A lysine on one of the target's strands sat in the midst of this binding site, with a charged tip, a hydrocarbon stem and a stretch of backbone all within a binder's reach. The target was a bacterial toxin of the RelE/ParE family, from a type II toxin-antitoxin system, and the binder was a nanobody. All structures were predicted, and all changes in binding came from a computational model's assessment of them, with nothing measured.

The target sequence, possibly a single domain of the protein, was: MPWSIVEHRSFKRSYKRLSNPAKLATNEAIGKIANNPGIGKTKVGTLTGLSVYKFKFQGQLFLIGYTLDTEVRLVYLEDIGSHQNFYRDLSR

The starting nanobody was: QVQLQESGGGLVQAGGSLRLSCAASGNIDSNYEEGWYRQAPGKEREFVAGIFDSDTFYADSVKGRFTISRDNAKNTVYLQMNSLKPEDTAVYYCAATDLDTQEEYWGQGTQVTVSS

This is the structural model for those sequences.
């Protein structure tokens, strides 16, 4: 049974800027996450609780960051993007 | 299965350069994202540079000083580190992610120490 999806404001903003084909590929990735949220890798350190799912589309790398509320089976989509702004330096 | 081995770390004076290598055993292809991370004493591991296909990515703190590259024939990823600062002192790890399975492979790390 798939998990429920809630979108953070940052995710909505980044998603809107995607091309339509990239939106469709992202929707497929969201579906995979909703069916099995363990598919992404949980990041250690100051990104505690953040899971990242990476996929390619038309030769380009995309990253979806998300967190989970296991009590209510909720996936909270935090952001989607490329490496440049996705891996922010949290030690600053 | 992919195994990664870093080399090229060492002690260098501020302003100096080092070139790190990450040799992979096993086939890494266009379905892999590769990169470098570092961890300084008492700090969290942080992203340094990444490469996917022909696209390269850098943390703001290293842009203009570090260059990531890949030699497909040698199955090796490099990190050229120029204009080194004491703040770059850390253990440097290479990593590869299989985009089909999301499996991450990590090297053992190589120490880089930049003296003033």
């Amino acid at each position: 049974m798939p998990w429920s999806i809630v979108e953070h404001r940052s995710f909505k903003r980044s998603y809107k800027r995607l091309s339509n084909p990239a939106k469709l590929a992202t929707n497929e990735a969201i579906g995979k996450i909703a069916n099995n949220p363990g598919i992404g890798k949980t990041k250690v350190g100051t990104l505690t609780g953040l899971s990242v799912y990476k996929f390619k589309f038309q030769g380009q790398l995309f990253l979806i960051g998300y967190t989970l509320d296991t009590e209510v089976r909720l996936v909270y989509l935090e952001d989607i993007g490329s490496h440049q702004n996705f891996y922010r330096d949290l030690s600053r | 299965q992919v195994q990664l081995q870093e080399s090229g770390g060492g002690l260098v004076q501020a302003g100096g350069s080092l070139r790190l290598s990450c040799a992979a055993s096993g086939n890494i292809d266009s379905n892999y994202e590769e990169g470098w991370y570092r961890q300084a004493p008492g700090k969290e591991r942080e992203f340094v540079a990444g490469i996917f296909d022909s696209d390269t990515f850098y943390a703001d703190s290293v842009k203009g000083r570090f260059t990531i590259s890949r030699d497909n024939a040698k199955n090796t990823v490099y990190l050229q580190m120029n204009s080194l600062k004491p703040e770059d002192t850390a253990v440097y790890y290479c990593a590869a992610t299989d985009l089909d399975t999301q499996e991450e492979y990590w090297g053992q790390g190589t120490q880089v120490t930049v003296s003033s």

Residues are numbered sequentially along each chain, without an antibody scheme. At the start, that lysine, target Lys54, formed a salt bridge with binder Glu33 in CDR1 and met Thr97, Leu99 and Gln102 in CDR3. The nanobody's CDR2 laid Phe52 against target Lys56, Gln60 and Leu61, and Phe57 against His83 on a target helix. At the end of CDR3, Glu103 and Glu104 reached Lys41 in a target loop. Each mutant was built on and compared with the best design so far, called the template.

The mutant F52V/T97Q/D100E scored above the starting design. In CDR2, the smaller Val52 gave up target Gln60 but stayed against Lys56 and Leu61. In CDR3, Gln97 added a hydrogen bond to target Lys54, plausibly because glutamine reaches farther than threonine, while position 100 had no lasting contact before or after. Target Lys56 also changed partners, losing its hydrogen bond to binder Asn31 but gaining one to the Ser30 backbone, along with packing and a salt bridge from Asp53. No swap could be credited alone, and all three entered the template.

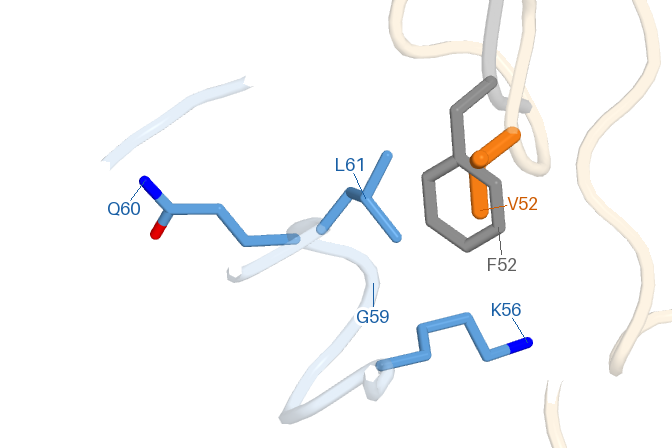
F52V is shown with target Lys56, Gly59, Gln60 and Leu61, the old side chain in gray, the new in orange and the target's residues in blue. Dashes in these pictures mark polar contacts in a single prediction; the discussion ignores those that don't recur across predictions.

With E33L in CDR1, computed binding went down sharply. The glutamate had paired with target Lys54 and hydrogen-bonded to His83, whereas leucine kept only the contact with target Leu61. Binder Ser30, Val52 and Asp53 lost contacts too, and gains at Asp55 and Phe57 did not compensate. Leucine probably left the lysine's charge partly covered and without a counter-charge.

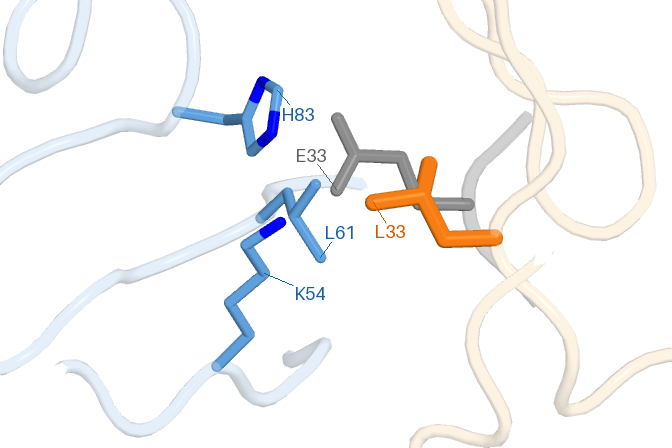
The swap E33L is drawn beside target Lys54, Leu61 and His83.

N31E, also in CDR1, was predicted to diminish binding. Asn31 had only grazed target Lys56, and glutamate made a salt bridge to it, while binder Glu104 gained one to target Lys43. However, binder Asp53 stopped packing against Lys56, and the binder's Tyr58 backbone lost a hydrogen bond to target Gln84. The new acid may have competed with Asp53 for a lysine that already had a partner.

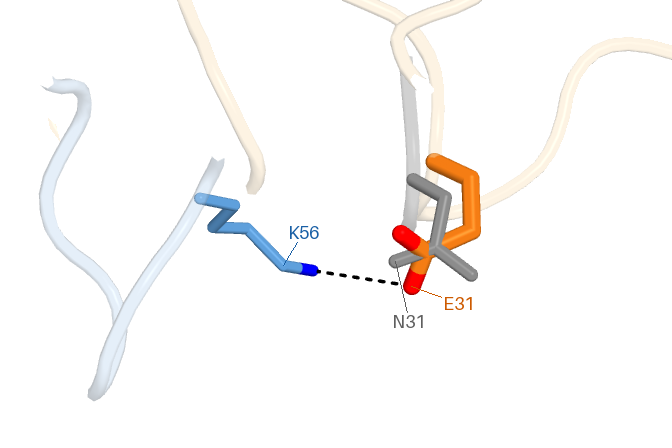
N31E appears next to target Lys56.

The modelled interface improved with D55N in CDR2. Aspartate had merely brushed target Gly59 and Gln60, but asparagine hydrogen-bonded to the Gly59 backbone. An amide can donate a hydrogen to a backbone carbonyl, which a charged carboxylate cannot, and this likely explained the gain. Binder Glu44 in the framework also picked up contacts with target Gly45 and Thr46. Asn55 joined the template.

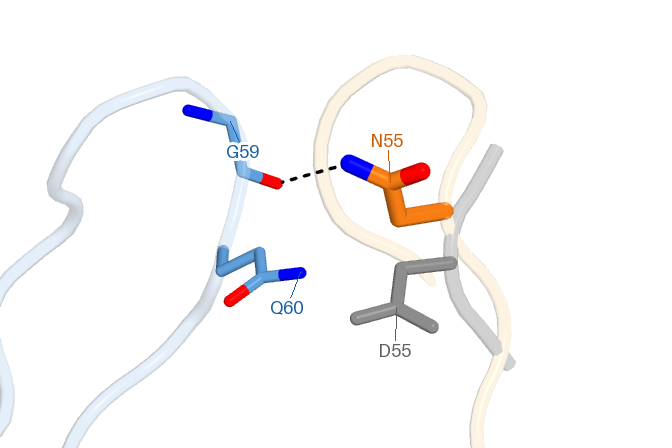
D55N is shown with target Gly59 and Gln60.

T101S left computed binding about level. Threonine and serine alike made only glancing contact from CDR3 to target Ile39, so the methyl group that distinguishes them seemed to contribute little. The template kept Thr101.

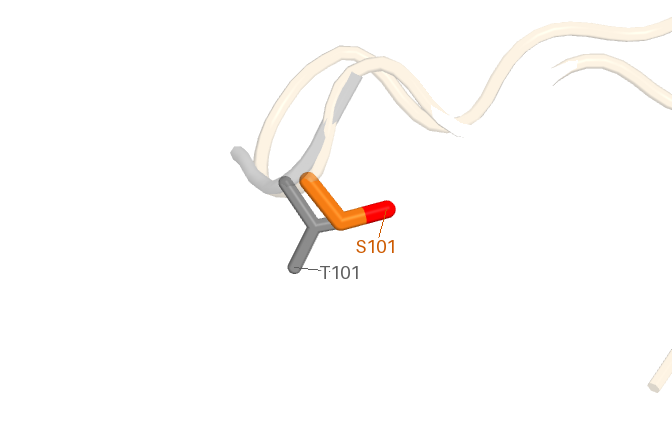
T101S is shown with no target residue close enough to draw.

N55L/Y58R/L99F scored far below the template. In CDR2, Leu55 could not hydrogen-bond to target Gly59, and Arg58 lost tyrosine's faint contact with target Gln84. In CDR3, Phe99 kept target Lys54 and Leu61 and extended to Lys56, but binder Glu33 came away from Leu61, and binder Val52 from both Lys56 and Leu61. The ring may have crowded its neighbours, although its effect could not be separated from those of the other swaps.

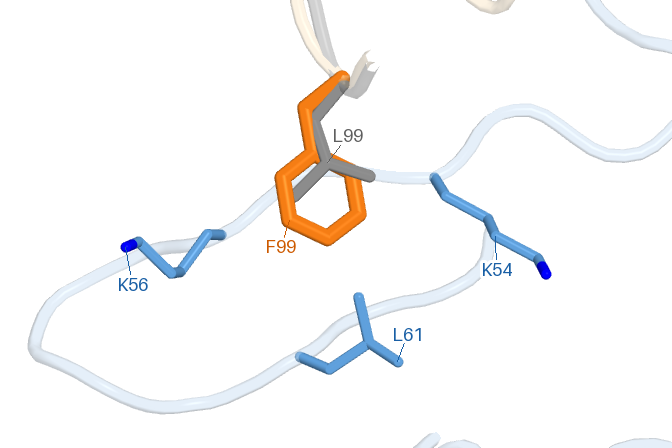
L99F is drawn among target Lys54, Lys56 and Leu61.

By the score, D53N/F57T/E104D was inferior to the template. Neutral Asn53 in CDR2 lost the salt bridge and packing with target Lys56. Nearby, Thr57 stayed on target His83 while trading Leu61 for Gln84, and the shorter Asp104 in CDR3 scarcely reached target Lys41. Losing the charge pair was a plausible cost, but any of the swaps could have contributed.

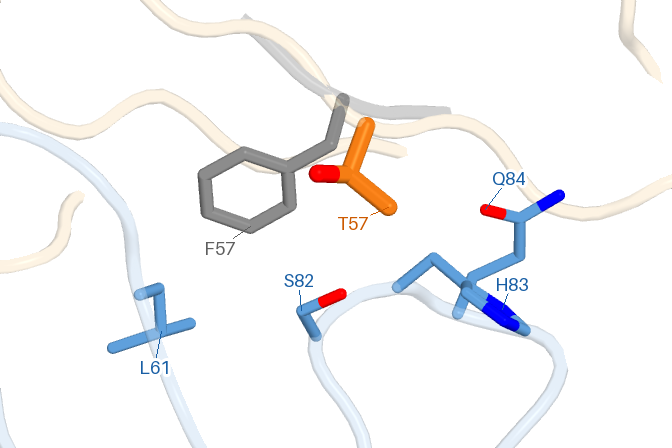
F57T appears with target Leu61, Ser82, His83 and Gln84.

The modelled interface deteriorated severely with N55Y/F57G/L99F. The nanobody could not be placed reliably on the target, so there were no new contacts to interpret. In the template, Asn55 had bonded to target Gly59, Phe57 had rested on target Leu61 and His83, and Leu99 on target Lys54 and Leu61. Adding two rings and deleting another around this patch may have spoiled the fit.

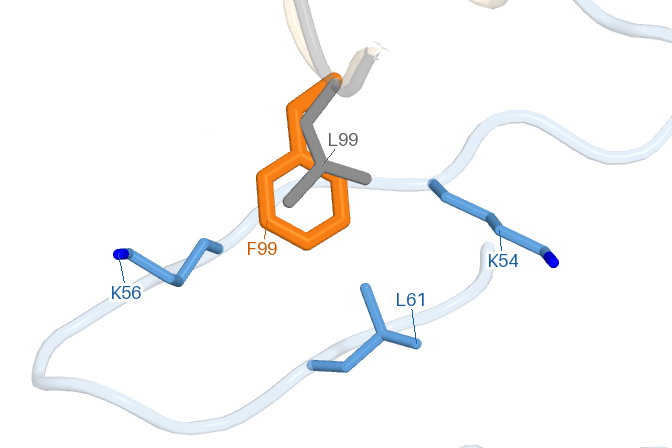
L99F is shown alongside target Lys54, Lys56 and Leu61.

Q102I in CDR3 was predicted to diminish binding greatly, and it yielded no trustworthy placement. Gln102 had lain against target Ile39 and Tyr53 while hydrogen-bonding to the backbone of Lys54. Isoleucine might seem suited to such hydrophobic neighbours, but it branches close to the main chain and has no polar tip. The glutamine's bond probably helped hold CDR3 against the target strand.

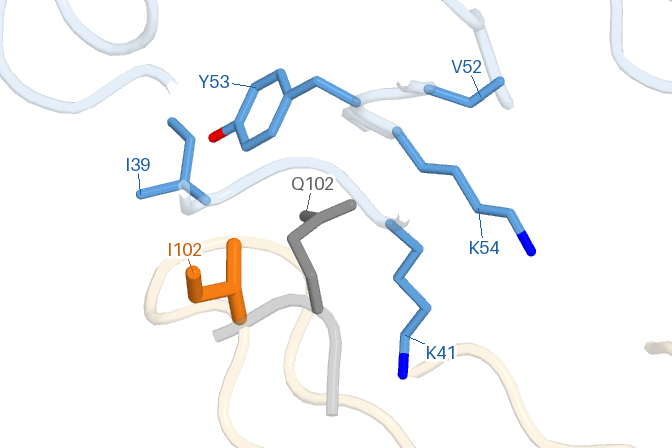
Q102I is drawn with target Ile39, Lys41, Val52, Tyr53 and Lys54.

Y58N scored about the same as the template. Both side chains only skimmed target Gln84, which suggested that this CDR2 position had little need of an aromatic ring. The swap was not carried forward.

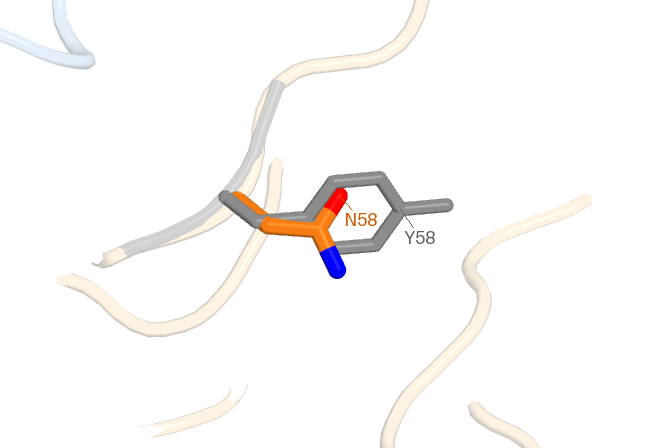
Y58N appears without target residues, as none lay near enough.

Computed binding went down steeply for D53E/N55Q/Q102R, and its position on the target was uncertain. The CDR2 swaps kept their chemistry but lengthened the side chains that had met target Lys56 and Gly59. In CDR3, arginine replaced the amide bonded to target Lys54 and brought positive charge toward a lysine-rich surface. Poor geometry or repulsion could have been responsible, but no contacts were available to decide between them.

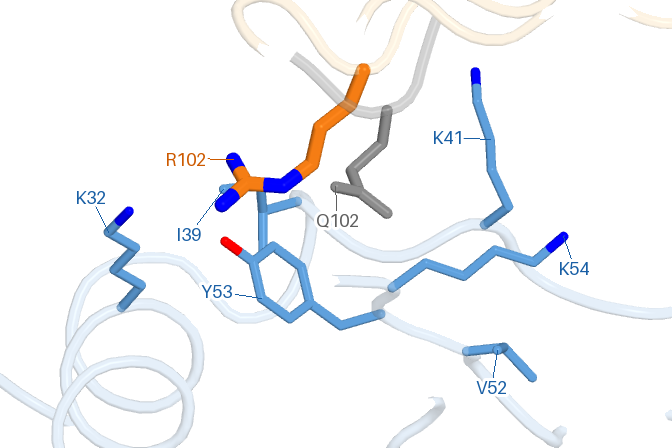
Q102R, with the mutant laid onto the template's pose, is shown near target Ile39, Lys41, Tyr53 and Lys54.

With E103Y, computed binding was essentially unchanged. The CDR3 glutamate's salt bridge to target Lys41 disappeared, and tyrosine found no stable partner. Charge pairs exposed to water often contribute little, which may have been the case here. The template retained Glu103.

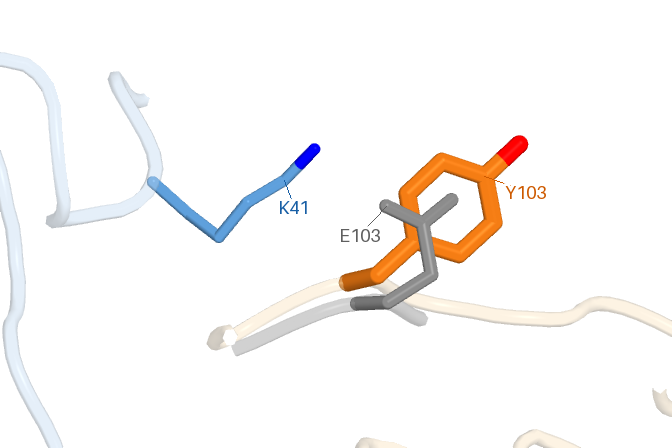
E103Y is drawn beside target Lys41.

F57Q in CDR2 was predicted to boost binding. Phenylalanine had leaned on target Leu61 and His83; glutamine left Leu61, settled against Ser82 and His83, and hydrogen-bonded to the His83 backbone. Binder Asp60 in the framework also gained a hydrogen bond to target Gln84. The first turn of a helix often exposes unpaired backbone groups, so a side chain able both to pack and to bond probably suited this spot. Gln57 went into the template.

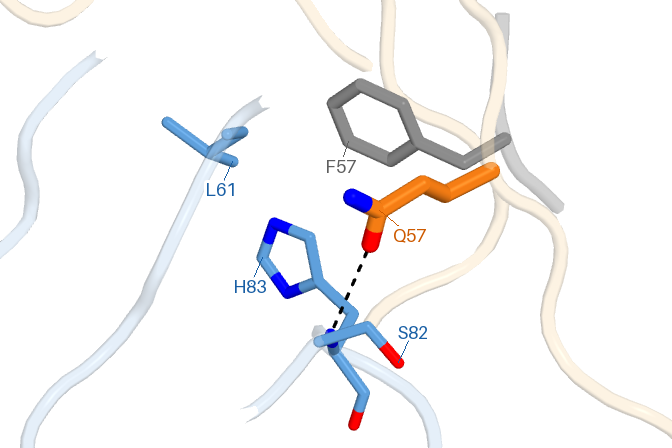
F57Q is shown with target Leu61, Ser82 and His83.

S30L/N31Y/E104I was far inferior by the score, although its contacts changed too little to explain why. In CDR1, Leu30 kept the backbone hydrogen bond to target Lys56, and Tyr31 lost only a marginal touch on it. In CDR3, Ile104 still lay against target Lys41. Placing greasier side chains near lysines and removing a negative charge may together have been costly.

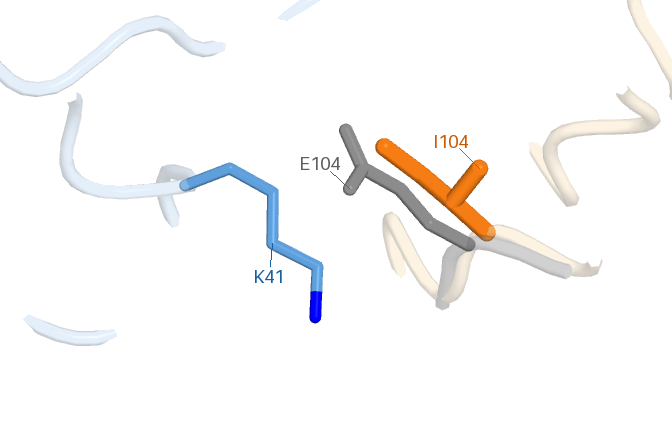
E104I appears next to target Lys41.

With V52Y/Q57H/A59Y, all in CDR2, the modelled interface deteriorated greatly. Tyr52 touched target Lys56 and Leu61 as valine had, His57 lost target Ser82 and the bond to the His83 backbone, and position 59 remained without a lasting contact. Target Lys56 left binder Ser30 and Asp53 and returned to Asn31, as in the starting design with Phe52. That parallel suggested that a ring at binder position 52 obstructed the lysine's pairing with Asp53, though no mutant tested this alone.

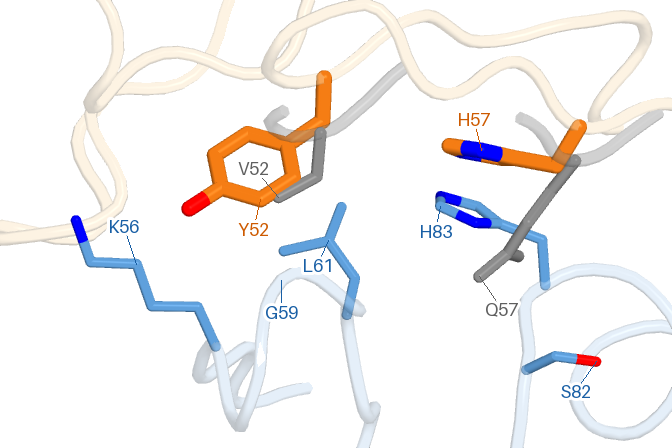
V52Y/Q57H is drawn with target Lys56, Gly59, Leu61, Ser82 and His83.

E104D on its own scored below the template. The CDR3 glutamate had packed against target Lys41, whereas aspartate formed a salt bridge with it, and binder Gln57 gained a hydrogen bond to the target's Gln84 backbone. These apparent gains did not explain the decline, though the longer side chain's packing may have been worth more. The result also made it plausible that this swap had contributed to the drop in D53N/F57T/E104D.

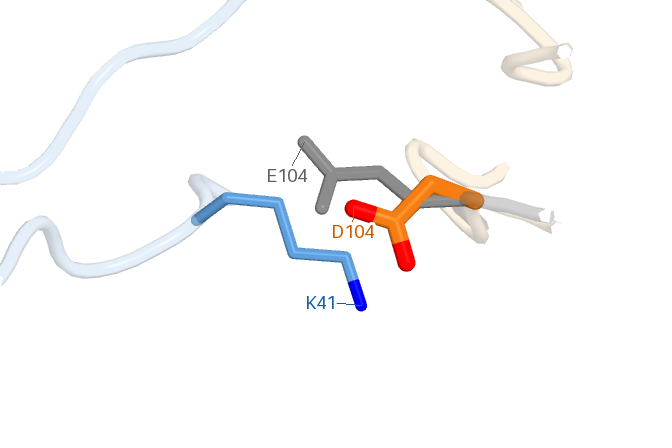
E104D is shown beside target Lys41.

Q102D sent computed binding far down and left the nanobody without a dependable placement. In the template, Gln102 had nestled among target Ile39, Lys41 and Tyr53 while bonding to the Lys54 backbone. Aspartate is shorter and cannot donate that kind of hydrogen bond, and its charge evidently did not compensate despite the nearby lysines. Together with the isoleucine and arginine mutants, this pointed to a need for both glutamine's reach and its neutral amide.

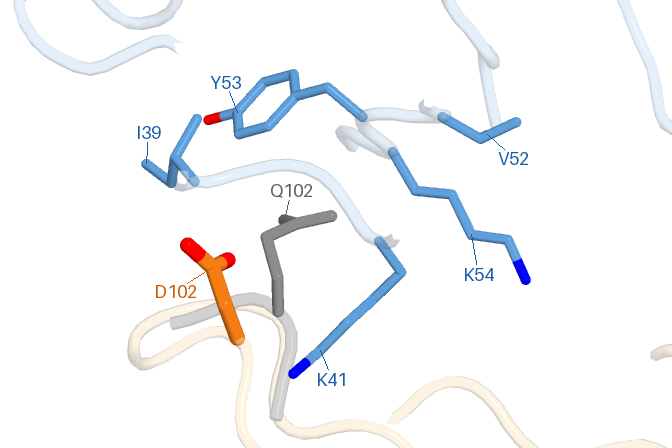
Q102D, with the mutant laid onto the template's pose, is drawn with target Ile39, Lys41, Val52, Tyr53 and Lys54.

The best design overall carried F52V/D55N/F57Q/T97Q/D100E. It scored far above the starting nanobody, and its interface was predicted with confidence.

Its sequence was: QVQLQESGGGLVQAGGSLRLSCAASGNIDSNYEEGWYRQAPGKEREFVAGIVDSNTQYADSVKGRFTISRDNAKNTVYLQMNSLKPEDTAVYYCAAQDLETQEEYWGQGTQVTVSS

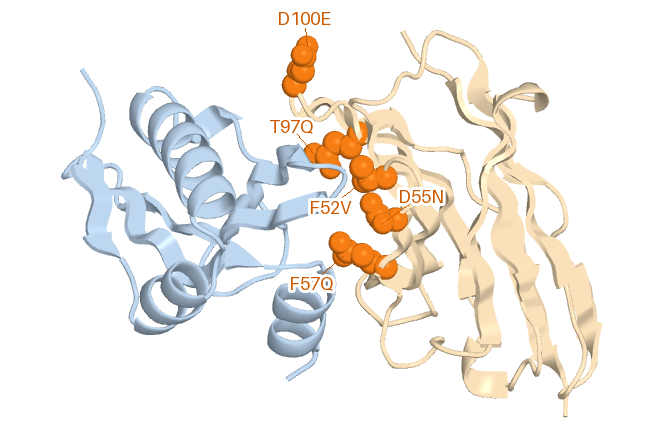
The whole final complex is shown with the target in pale blue, the binder in pale orange and the side chains that differ from the start as orange spheres.

The predictions favored a binder organized around the target's strand lysines. At target Lys54, that meant an acid at binder position 33 for the charge and a glutamine at 102 for the backbone, the two positions where single swaps cost most, with Gln97 and Leu99 alongside. At target Lys56 and Leu61, the preferred combination was a compact hydrophobic residue at binder position 52 and an aspartate at 53, though this evidence came from combined swaps. Single swaps supported amides that could bond to the target's backbone, Asn55 to Gly59 and Gln57 to His83, and favored glutamate over aspartate at binder position 104. Binder positions 58, 101 and 103 tolerated the single swaps tried.

The predictions argued against replacing binder Glu33 or Gln102, against another acid at position 31 and, less certainly, against aromatic bulk at 52 or 99. An added salt bridge did not by itself raise computed binding, and this surface was best served in the models by polar side chains whose length and hydrogen-bonding chemistry matched a particular partner.